# Nanobody variants against a DksA/TraR zinc finger protein

The nanobody covered a largely helical surface of the zinc finger DksA/TraR C4-type domain-containing protein from unclassified Acidobacteriota. Leucines lay there among charged side chains, beside a loop bearing a valine and a tryptophan. All structures and outcomes described here were computed, and none was measured.

Target sequence: MEALVDVDKFRRRLLALEDELRQRIEREVESARQTIDEQPAASDQSVVDELKEESFLLADNDRALLAQVRAALKRIEDGTFGRCVVDGGPIEEKRLEAVPWTQYCVKHQEQLEQTAALHTPKL

Starting nanobody: QLQLVESGGGLVQAGGSLRLSCTASGSSNYMGWFRQGPGKEREFVASIFGGGSLTYYVDSVKGRFTISRDNAKNTLYLQMNSLKSEDTAVYYCAAPTPLTLNSGGHWGKGTRVTVSS

Numbering runs sequentially along each chain, without an antibody scheme. Each step applied its swaps to the parent, the best binder up to that point.

## Step 1: Gly50Trp/Pro98Val

Gly50Trp/Pro98Val was predicted to be harmless but no better, so the parent stayed. Trp50 rested against target Arg24, which glycine had only grazed, while Val98 gave up the proline's contact with target Trp101. Binder Asn29 and Tyr30 lost hydrogen bonds to target Arg24 and the Ala98 backbone, respectively. The added packing may have offset these losses.

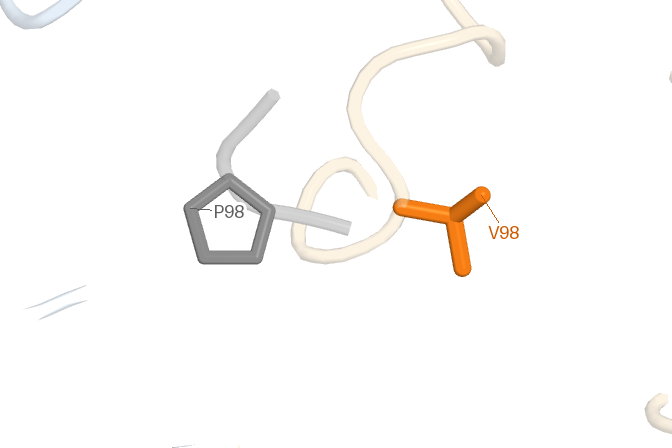
Pro98Val, with the old side chain gray and the new orange; target residues, blue in other close-ups, were too distant to draw. These views use one predicted model apiece and draw its polar contacts as dashes; the text follows the consensus of the predictions, so the two can differ.

## Step 2: Phe49Asn/Leu54Trp

With Phe49Asn/Leu54Trp, the modelled interface deteriorated sharply. Phe49 had lain against target Glu20, Leu21, Arg24 and Leu65, and Leu54 against target Ala16 and Leu17. The variant could not be placed reliably. Lost nonpolar cover at 49 or crowding of the helix by tryptophan could have been responsible.

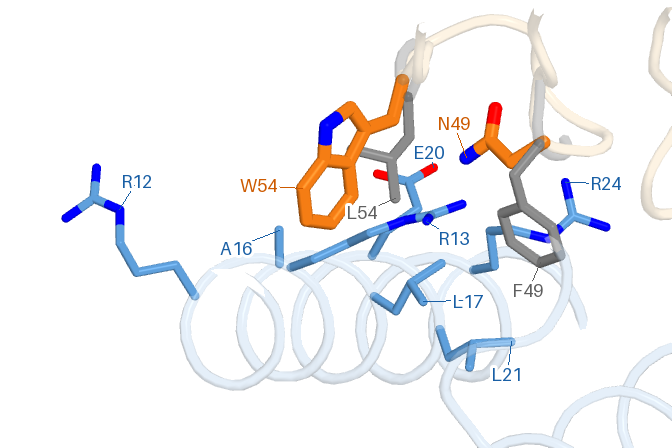
Leu54Trp and Phe49Asn overlaid on the parent's pose, near target Ala16, Leu17, Glu20 and Leu21.

## Step 3: Leu54Phe/Leu99Asn/Asn102His

Leu54Phe/Leu99Asn/Asn102His was predicted to be very damaging, and gave no dependable pose. In the parent, the Leu99 backbone had hydrogen-bonded to target Gln109, and Asn102 had scarcely reached target Arg95 and Glu110. As in step 2, an aromatic ring replaced Leu54, suggesting limited room over target Ala16 and Leu17.

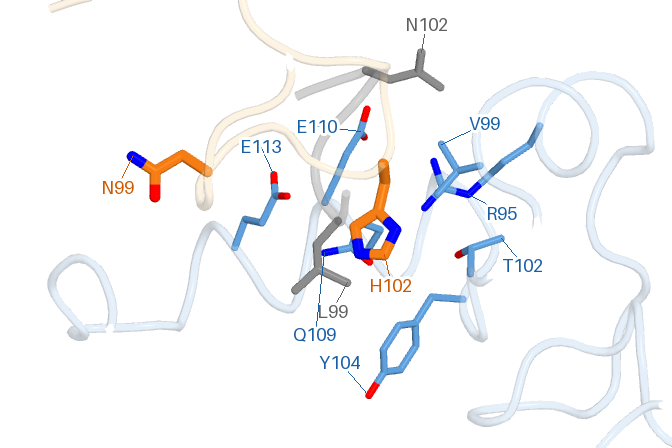
Asn102His and Leu99Asn overlaid on the parent's pose, near target Arg95, Gln109 and Glu110.

## Step 4: Leu99Ser/Asn102Gln

Leu99Ser/Asn102Gln was predicted to stabilize the complex and became the parent. In a shifted pose, Gln102 hydrogen-bonded to target Gln68, Thr102 and the Gln103 backbone, lay against target Tyr104, and used its own backbone to bond to target Arg95. The longer amide side chain plausibly reached partners that asparagine could not, though the swaps were not tested separately.

Ser99 made no lasting contact. Binder Leu101 gained a backbone hydrogen bond to target Trp101, while binder Tyr30 lost its bond to target Ala98.

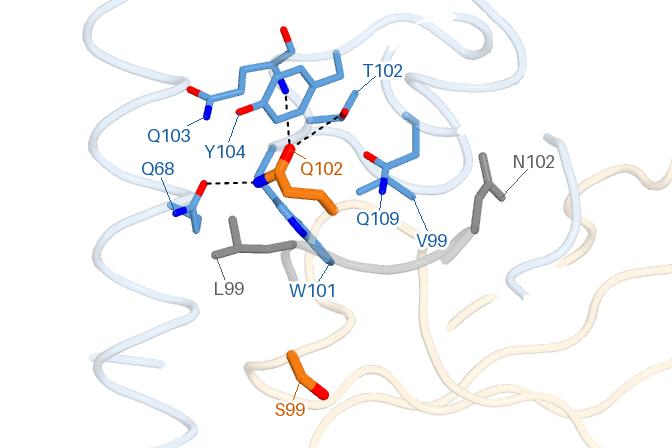
Asn102Gln and Leu99Ser in the new pose, with target Gln68, Thr102, Gln103 and Tyr104.

## Step 5: Phe49Asn/Tyr56Phe/Pro98His

The modelled interaction with Phe49Asn/Tyr56Phe/Pro98His got much weaker. Phe49 had covered target Leu17, Glu20, Leu21 and Arg24, while Tyr56 had met target Arg13 and Pro98 target Asn61. No trustworthy pose emerged. Asn49 was a suspect shared with step 2, but was never tried alone.

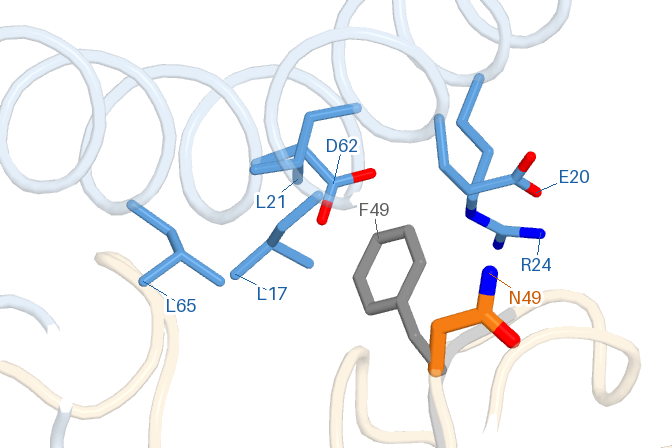
Phe49Asn superimposed on the parent's pose, among target Leu17, Glu20, Leu21 and Arg24.

## Step 6: Tyr30Val/Tyr56Asn/Gln102Arg

Tyr30Val/Tyr56Asn/Gln102Arg was predicted to destabilize the complex severely, leaving its geometry uncertain. Both tyrosines had engaged target Arg13, and Tyr30 had also leaned on target Trp101. The shorter replacements probably could not span those gaps, and arginine may not have fitted the hydrogen-bond network of Gln102.

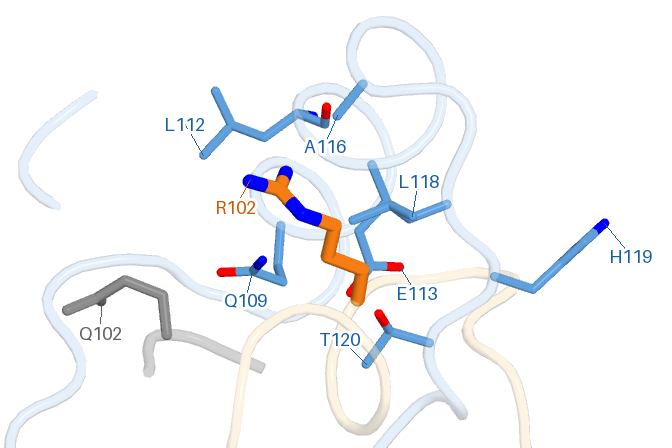
Gln102Arg overlaid on the parent's pose, near target Gln109, Leu112 and Glu113.

## Step 7: Tyr56Asn/Leu101Tyr/Gln102Leu

After Tyr56Asn/Leu101Tyr/Gln102Leu, the modelled interface deteriorated greatly and had no settled arrangement. Leucine could not supply the side-chain hydrogen bonds of Gln102, and the ring beside target Arg13 was removed again. Tyrosine also added bulk where Leu101 had fitted against target Ala64 and Leu65. Any of these could have contributed.

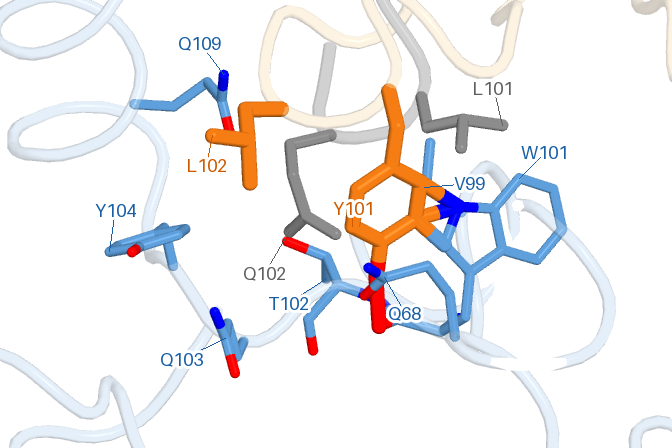
Gln102Leu and Leu101Tyr, with target Gln68, Trp101, Thr102 and Tyr104.

## Step 8: Gln102Tyr/Ser103Asp

Gln102Tyr/Ser103Asp was predicted to be harmful. The pose moved, and Tyr102 traded the glutamine's hydrogen bonds for packing against target Arg95 and Val106. Ser103 had made only glancing contacts, whereas Asp103 brought a negative charge near target Glu110, probably causing repulsion. Binder Leu101 also lost its backbone bond to target Trp101.

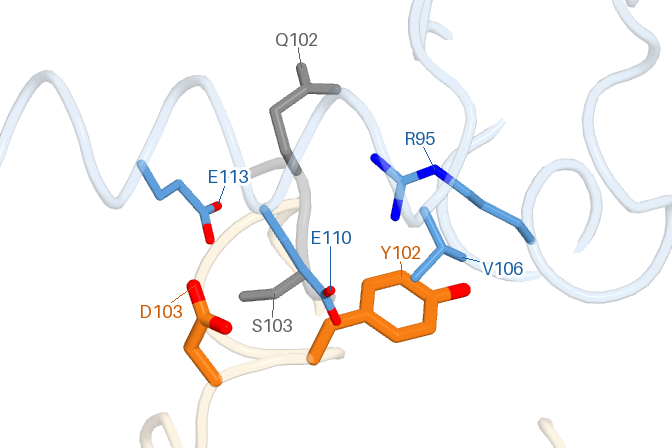
Gln102Tyr and Ser103Asp in the new pose, with target Arg95, Val106, Glu110 and Glu113.

## Step 9: Asn29Arg/Leu101Tyr

Asn29Arg/Leu101Tyr made the modelled interaction weaker. Asn29 had hydrogen-bonded to target Arg24 and Asp62. Arg29 formed salt bridges with target Glu28 and Asp62 but sat near the positive Arg24, so a neutral residue may have suited this mixed patch better. Tyr101 kept contact with target Leu65 and Trp101 but lost Ala64, while binder Tyr30 regained its bond to target Ala98.

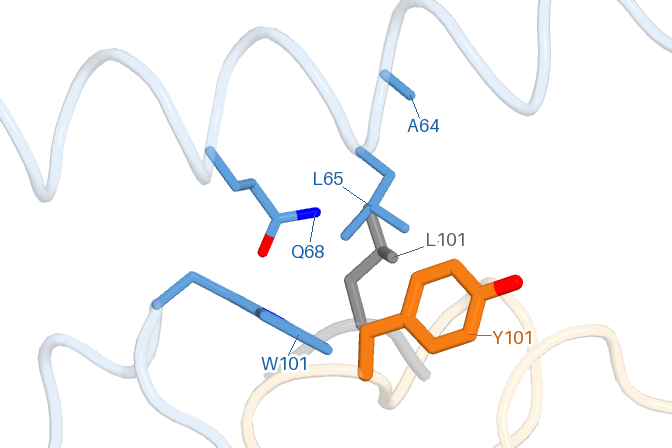
Leu101Tyr beside target Ala64, Leu65, Gln68 and Trp101.

## Step 10: Tyr56Asp/Gln102Thr

Tyr56Asp/Gln102Thr was predicted to be highly damaging, with no credible placement. Although aspartate might in principle pair with target Arg13, the tyrosine's broad ring may have mattered more than charge. Threonine was probably also too short to reproduce the glutamine's bonds to target Gln68 and Thr102.

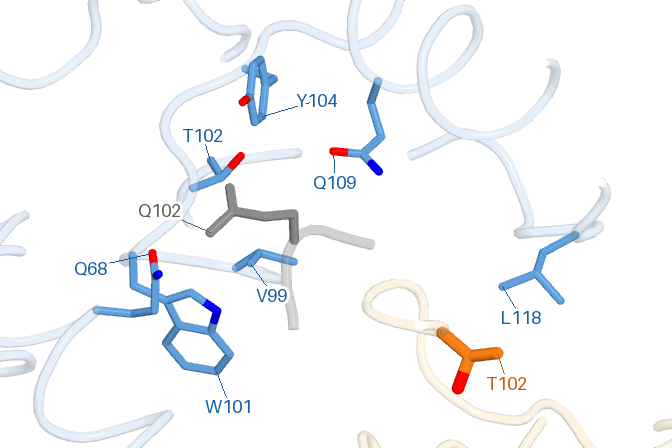
Gln102Thr superimposed on the parent's pose, near target Gln68, Thr102 and Tyr104.

## Step 11: Ser47Tyr/Ser53Arg

Ser47Tyr/Ser53Arg was predicted to destabilize the complex. Ser47 had hydrogen-bonded to target Arg13, and Ser53 had just brushed target Glu20. Tyrosine may have been too large beside Arg13, but the variant's position was too uncertain to tell.

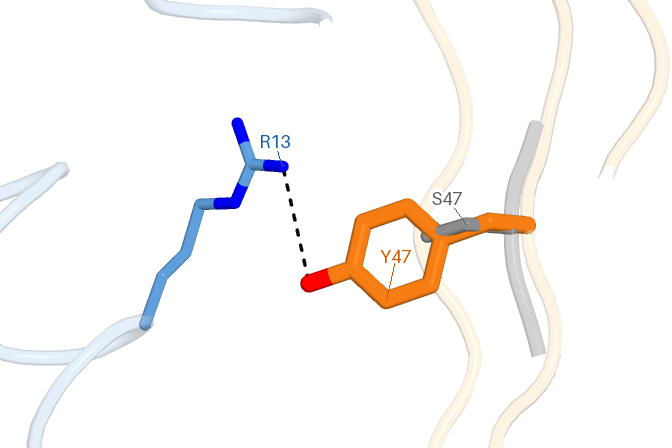
Ser47Tyr next to target Arg13.

## Step 12: Asn29Gln/Pro98Tyr/Leu101Trp

With Asn29Gln/Pro98Tyr/Leu101Trp, the modelled interface deteriorated. Gln29 kept the bond to target Asp62 but lost Arg24, and Tyr98 stayed against target Asn61. As the pose shifted, binder residue 101 left target Ala64 and Leu65 for Ala98 and Val99. Binder Gln102 lost its bonds to target Gln68, Arg95 and Thr102, which may have outweighed new contacts from binder Tyr56, Ser99 and Ser103.

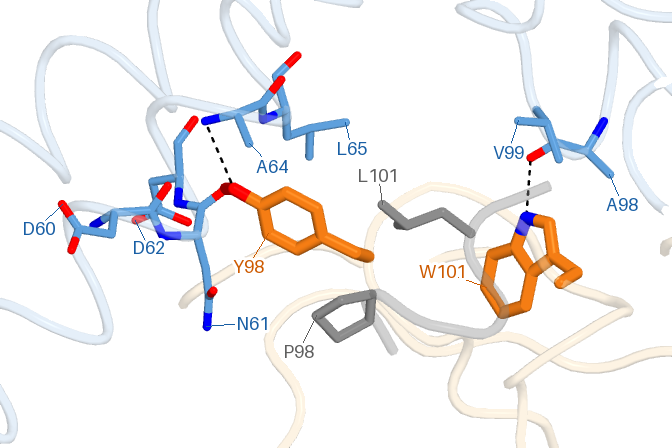
Leu101Trp and Pro98Tyr in the new pose, with target Asn61, Leu65, Ala98 and Val99.

## Step 13: Phe49Met/Pro96Ile/Gln102Phe

Phe49Met/Pro96Ile/Gln102Phe was predicted to be advantageous and was carried forward. Ile96 settled against target Trp101, whereas proline had lacked a steady partner. Met49 retained contact with target Glu20 and Leu21, and a change of pose let binder Tyr56 touch and hydrogen-bond to target Glu97.

Phe102 only skimmed target Arg95 and Glu113, and the glutamine's network vanished along with binder Leu101's backbone bond. The nonpolar contact at 96 and the new role of Tyr56 may have more than compensated.

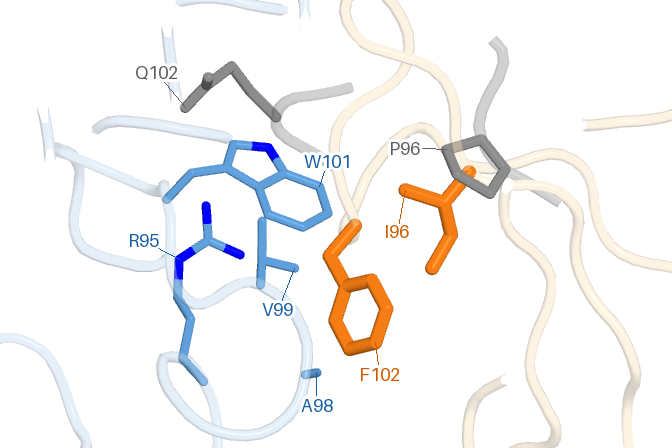
Gln102Phe and Pro96Ile in the new pose, with target Arg95, Ala98, Val99 and Trp101.

## Step 14: Met49Ser/Phe102Val

Met49Ser/Phe102Val made the modelled interaction stronger, and this variant became the parent. Ser49 exchanged packing for a hydrogen bond to target Glu20, joined by binder Ser53 and the Gly51 backbone. Val102 nestled against target Val106, Gln109 and Glu110, and the binder's Ser103 backbone bonded to that glutamate. Binder Tyr30 lost its bond to target Arg13. Smaller side chains plausibly let both loops bring hydrogen-bond donors closer to the acidic groups.

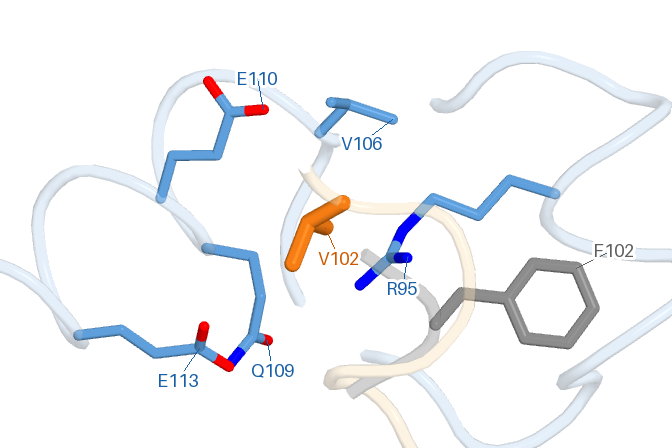
Phe102Val in the new pose, with target Val106, Gln109 and Glu110.

## Step 15: Gly50Lys/Thr100Asp

Gly50Lys/Thr100Asp was predicted to be very harmful, and no reliable pose was found. Gly50 had hardly met target Glu20 and Arg24, and Thr100 only grazed target Arg95, so lost contacts did not explain the result. Lysine may have repelled Arg24 or distorted the binder loop.

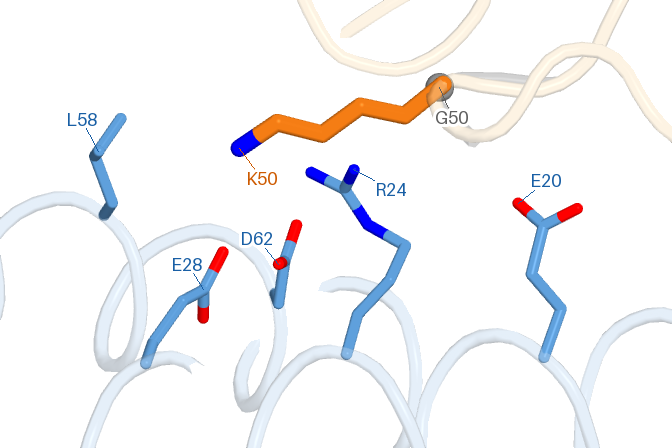
Gly50Lys overlaid on the parent's pose, near target Glu20, Arg24 and Asp62.

## Step 16: Tyr30Arg/Ser103Met

Under Tyr30Arg/Ser103Met, the modelled interaction got far weaker and its geometry became unclear. Tyr30 had rested on target Leu17 and Trp101, a nonpolar patch near Arg13 that probably disfavored another positive charge. Methionine lacked the hydroxyl through which Ser103 had bonded to target Glu110.

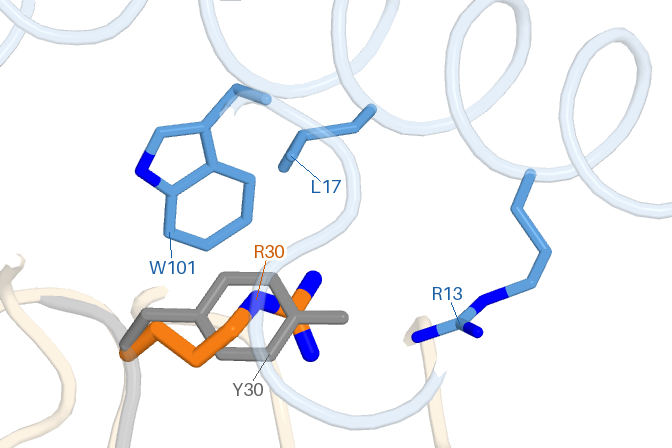
Tyr30Arg superimposed on the parent's pose, among target Arg13, Leu17 and Trp101.

## Step 17: Gly51His/Leu54Tyr

Gly51His/Leu54Tyr was predicted to destabilize the complex greatly. The Gly51 backbone had bonded to target Glu20, and Leu54 had covered target Ala16, Leu17 and Glu20. Added bulk may have pushed the loop off this helix, consistent with the earlier aromatics at 54, although no dependable pose confirmed it.

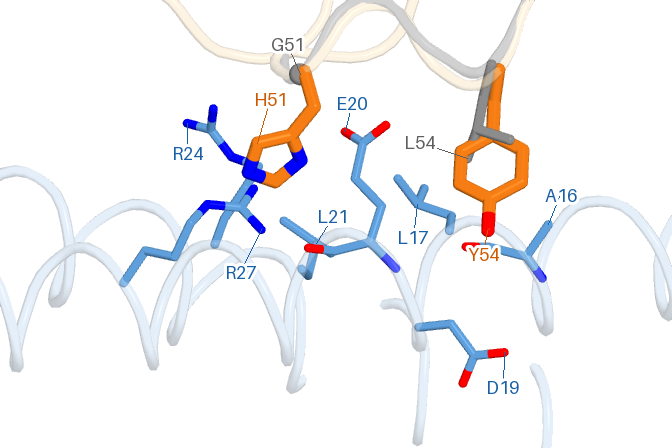
Leu54Tyr and Gly51His overlaid on the parent's pose, near target Ala16, Leu17 and Glu20.

## Step 18: Gly50Ser/Ser53Thr

Gly50Ser/Ser53Thr was predicted to be tolerated without benefit, and the parent was kept. Ser50 made fuller contact with target Arg24. Thr53 preserved the hydroxyl bond to target Glu20 and added one from its backbone. Binder Asn29 lost its bond to target Asp62, perhaps cancelling those gains.

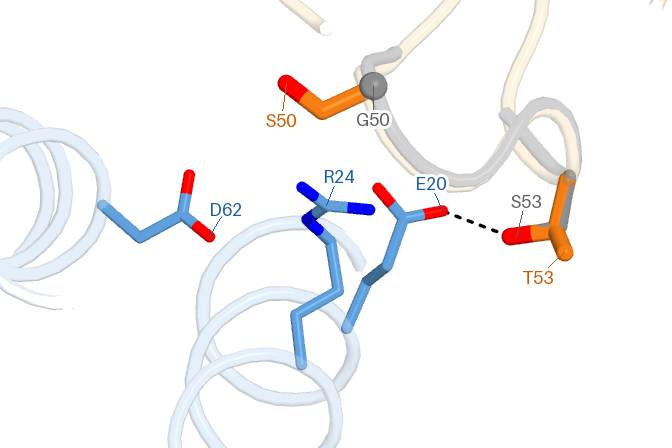
Gly50Ser and Ser53Thr, with target Glu20, Arg24 and Asp62.

## The resulting design and the target's preferences

The best design came from step 14 and carried Phe49Ser/Pro96Ile/Leu99Ser/Asn102Val relative to the start. Its modelled interface was much improved, and was predicted with moderate confidence.

Final nanobody: QLQLVESGGGLVQAGGSLRLSCTASGSSNYMGWFRQGPGKEREFVASISGGGSLTYYVDSVKGRFTISRDNAKNTLYLQMNSLKSEDTAVYYCAAITPSTLVSGGHWGKGTRVTVSS

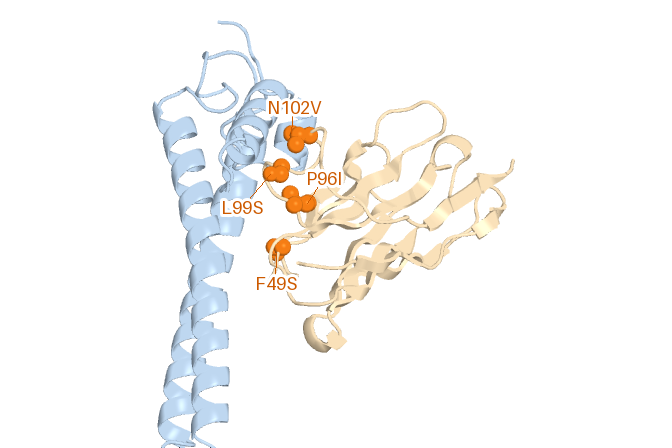
The whole final complex, with the target pale blue, the binder pale orange and side chains differing from the start as orange spheres.

The predictions favored small hydrogen-bond donors facing the target's glutamates: binder Ser49, Ser53 and the Gly51 backbone at Glu20, Ser103 at Glu110, and Ser99 at Glu113. They also favored aliphatic packing, with Leu54 on target Ala16 and Leu17, Ile96 on target Val99 and Trp101, and Val102 on target Val106. Binder Tyr30 covered target Leu17 and Trp101, binder Tyr56 spanned target Arg13 and Glu97, and neutral Asn29 bonded to target Asp62.

The predictions went against variants that replaced either tyrosine, put aromatics at binder positions 54 or 101, or set like charges beside target Arg24 or Glu110. Because swaps always came in groups, these preferences remained inferences about individual positions.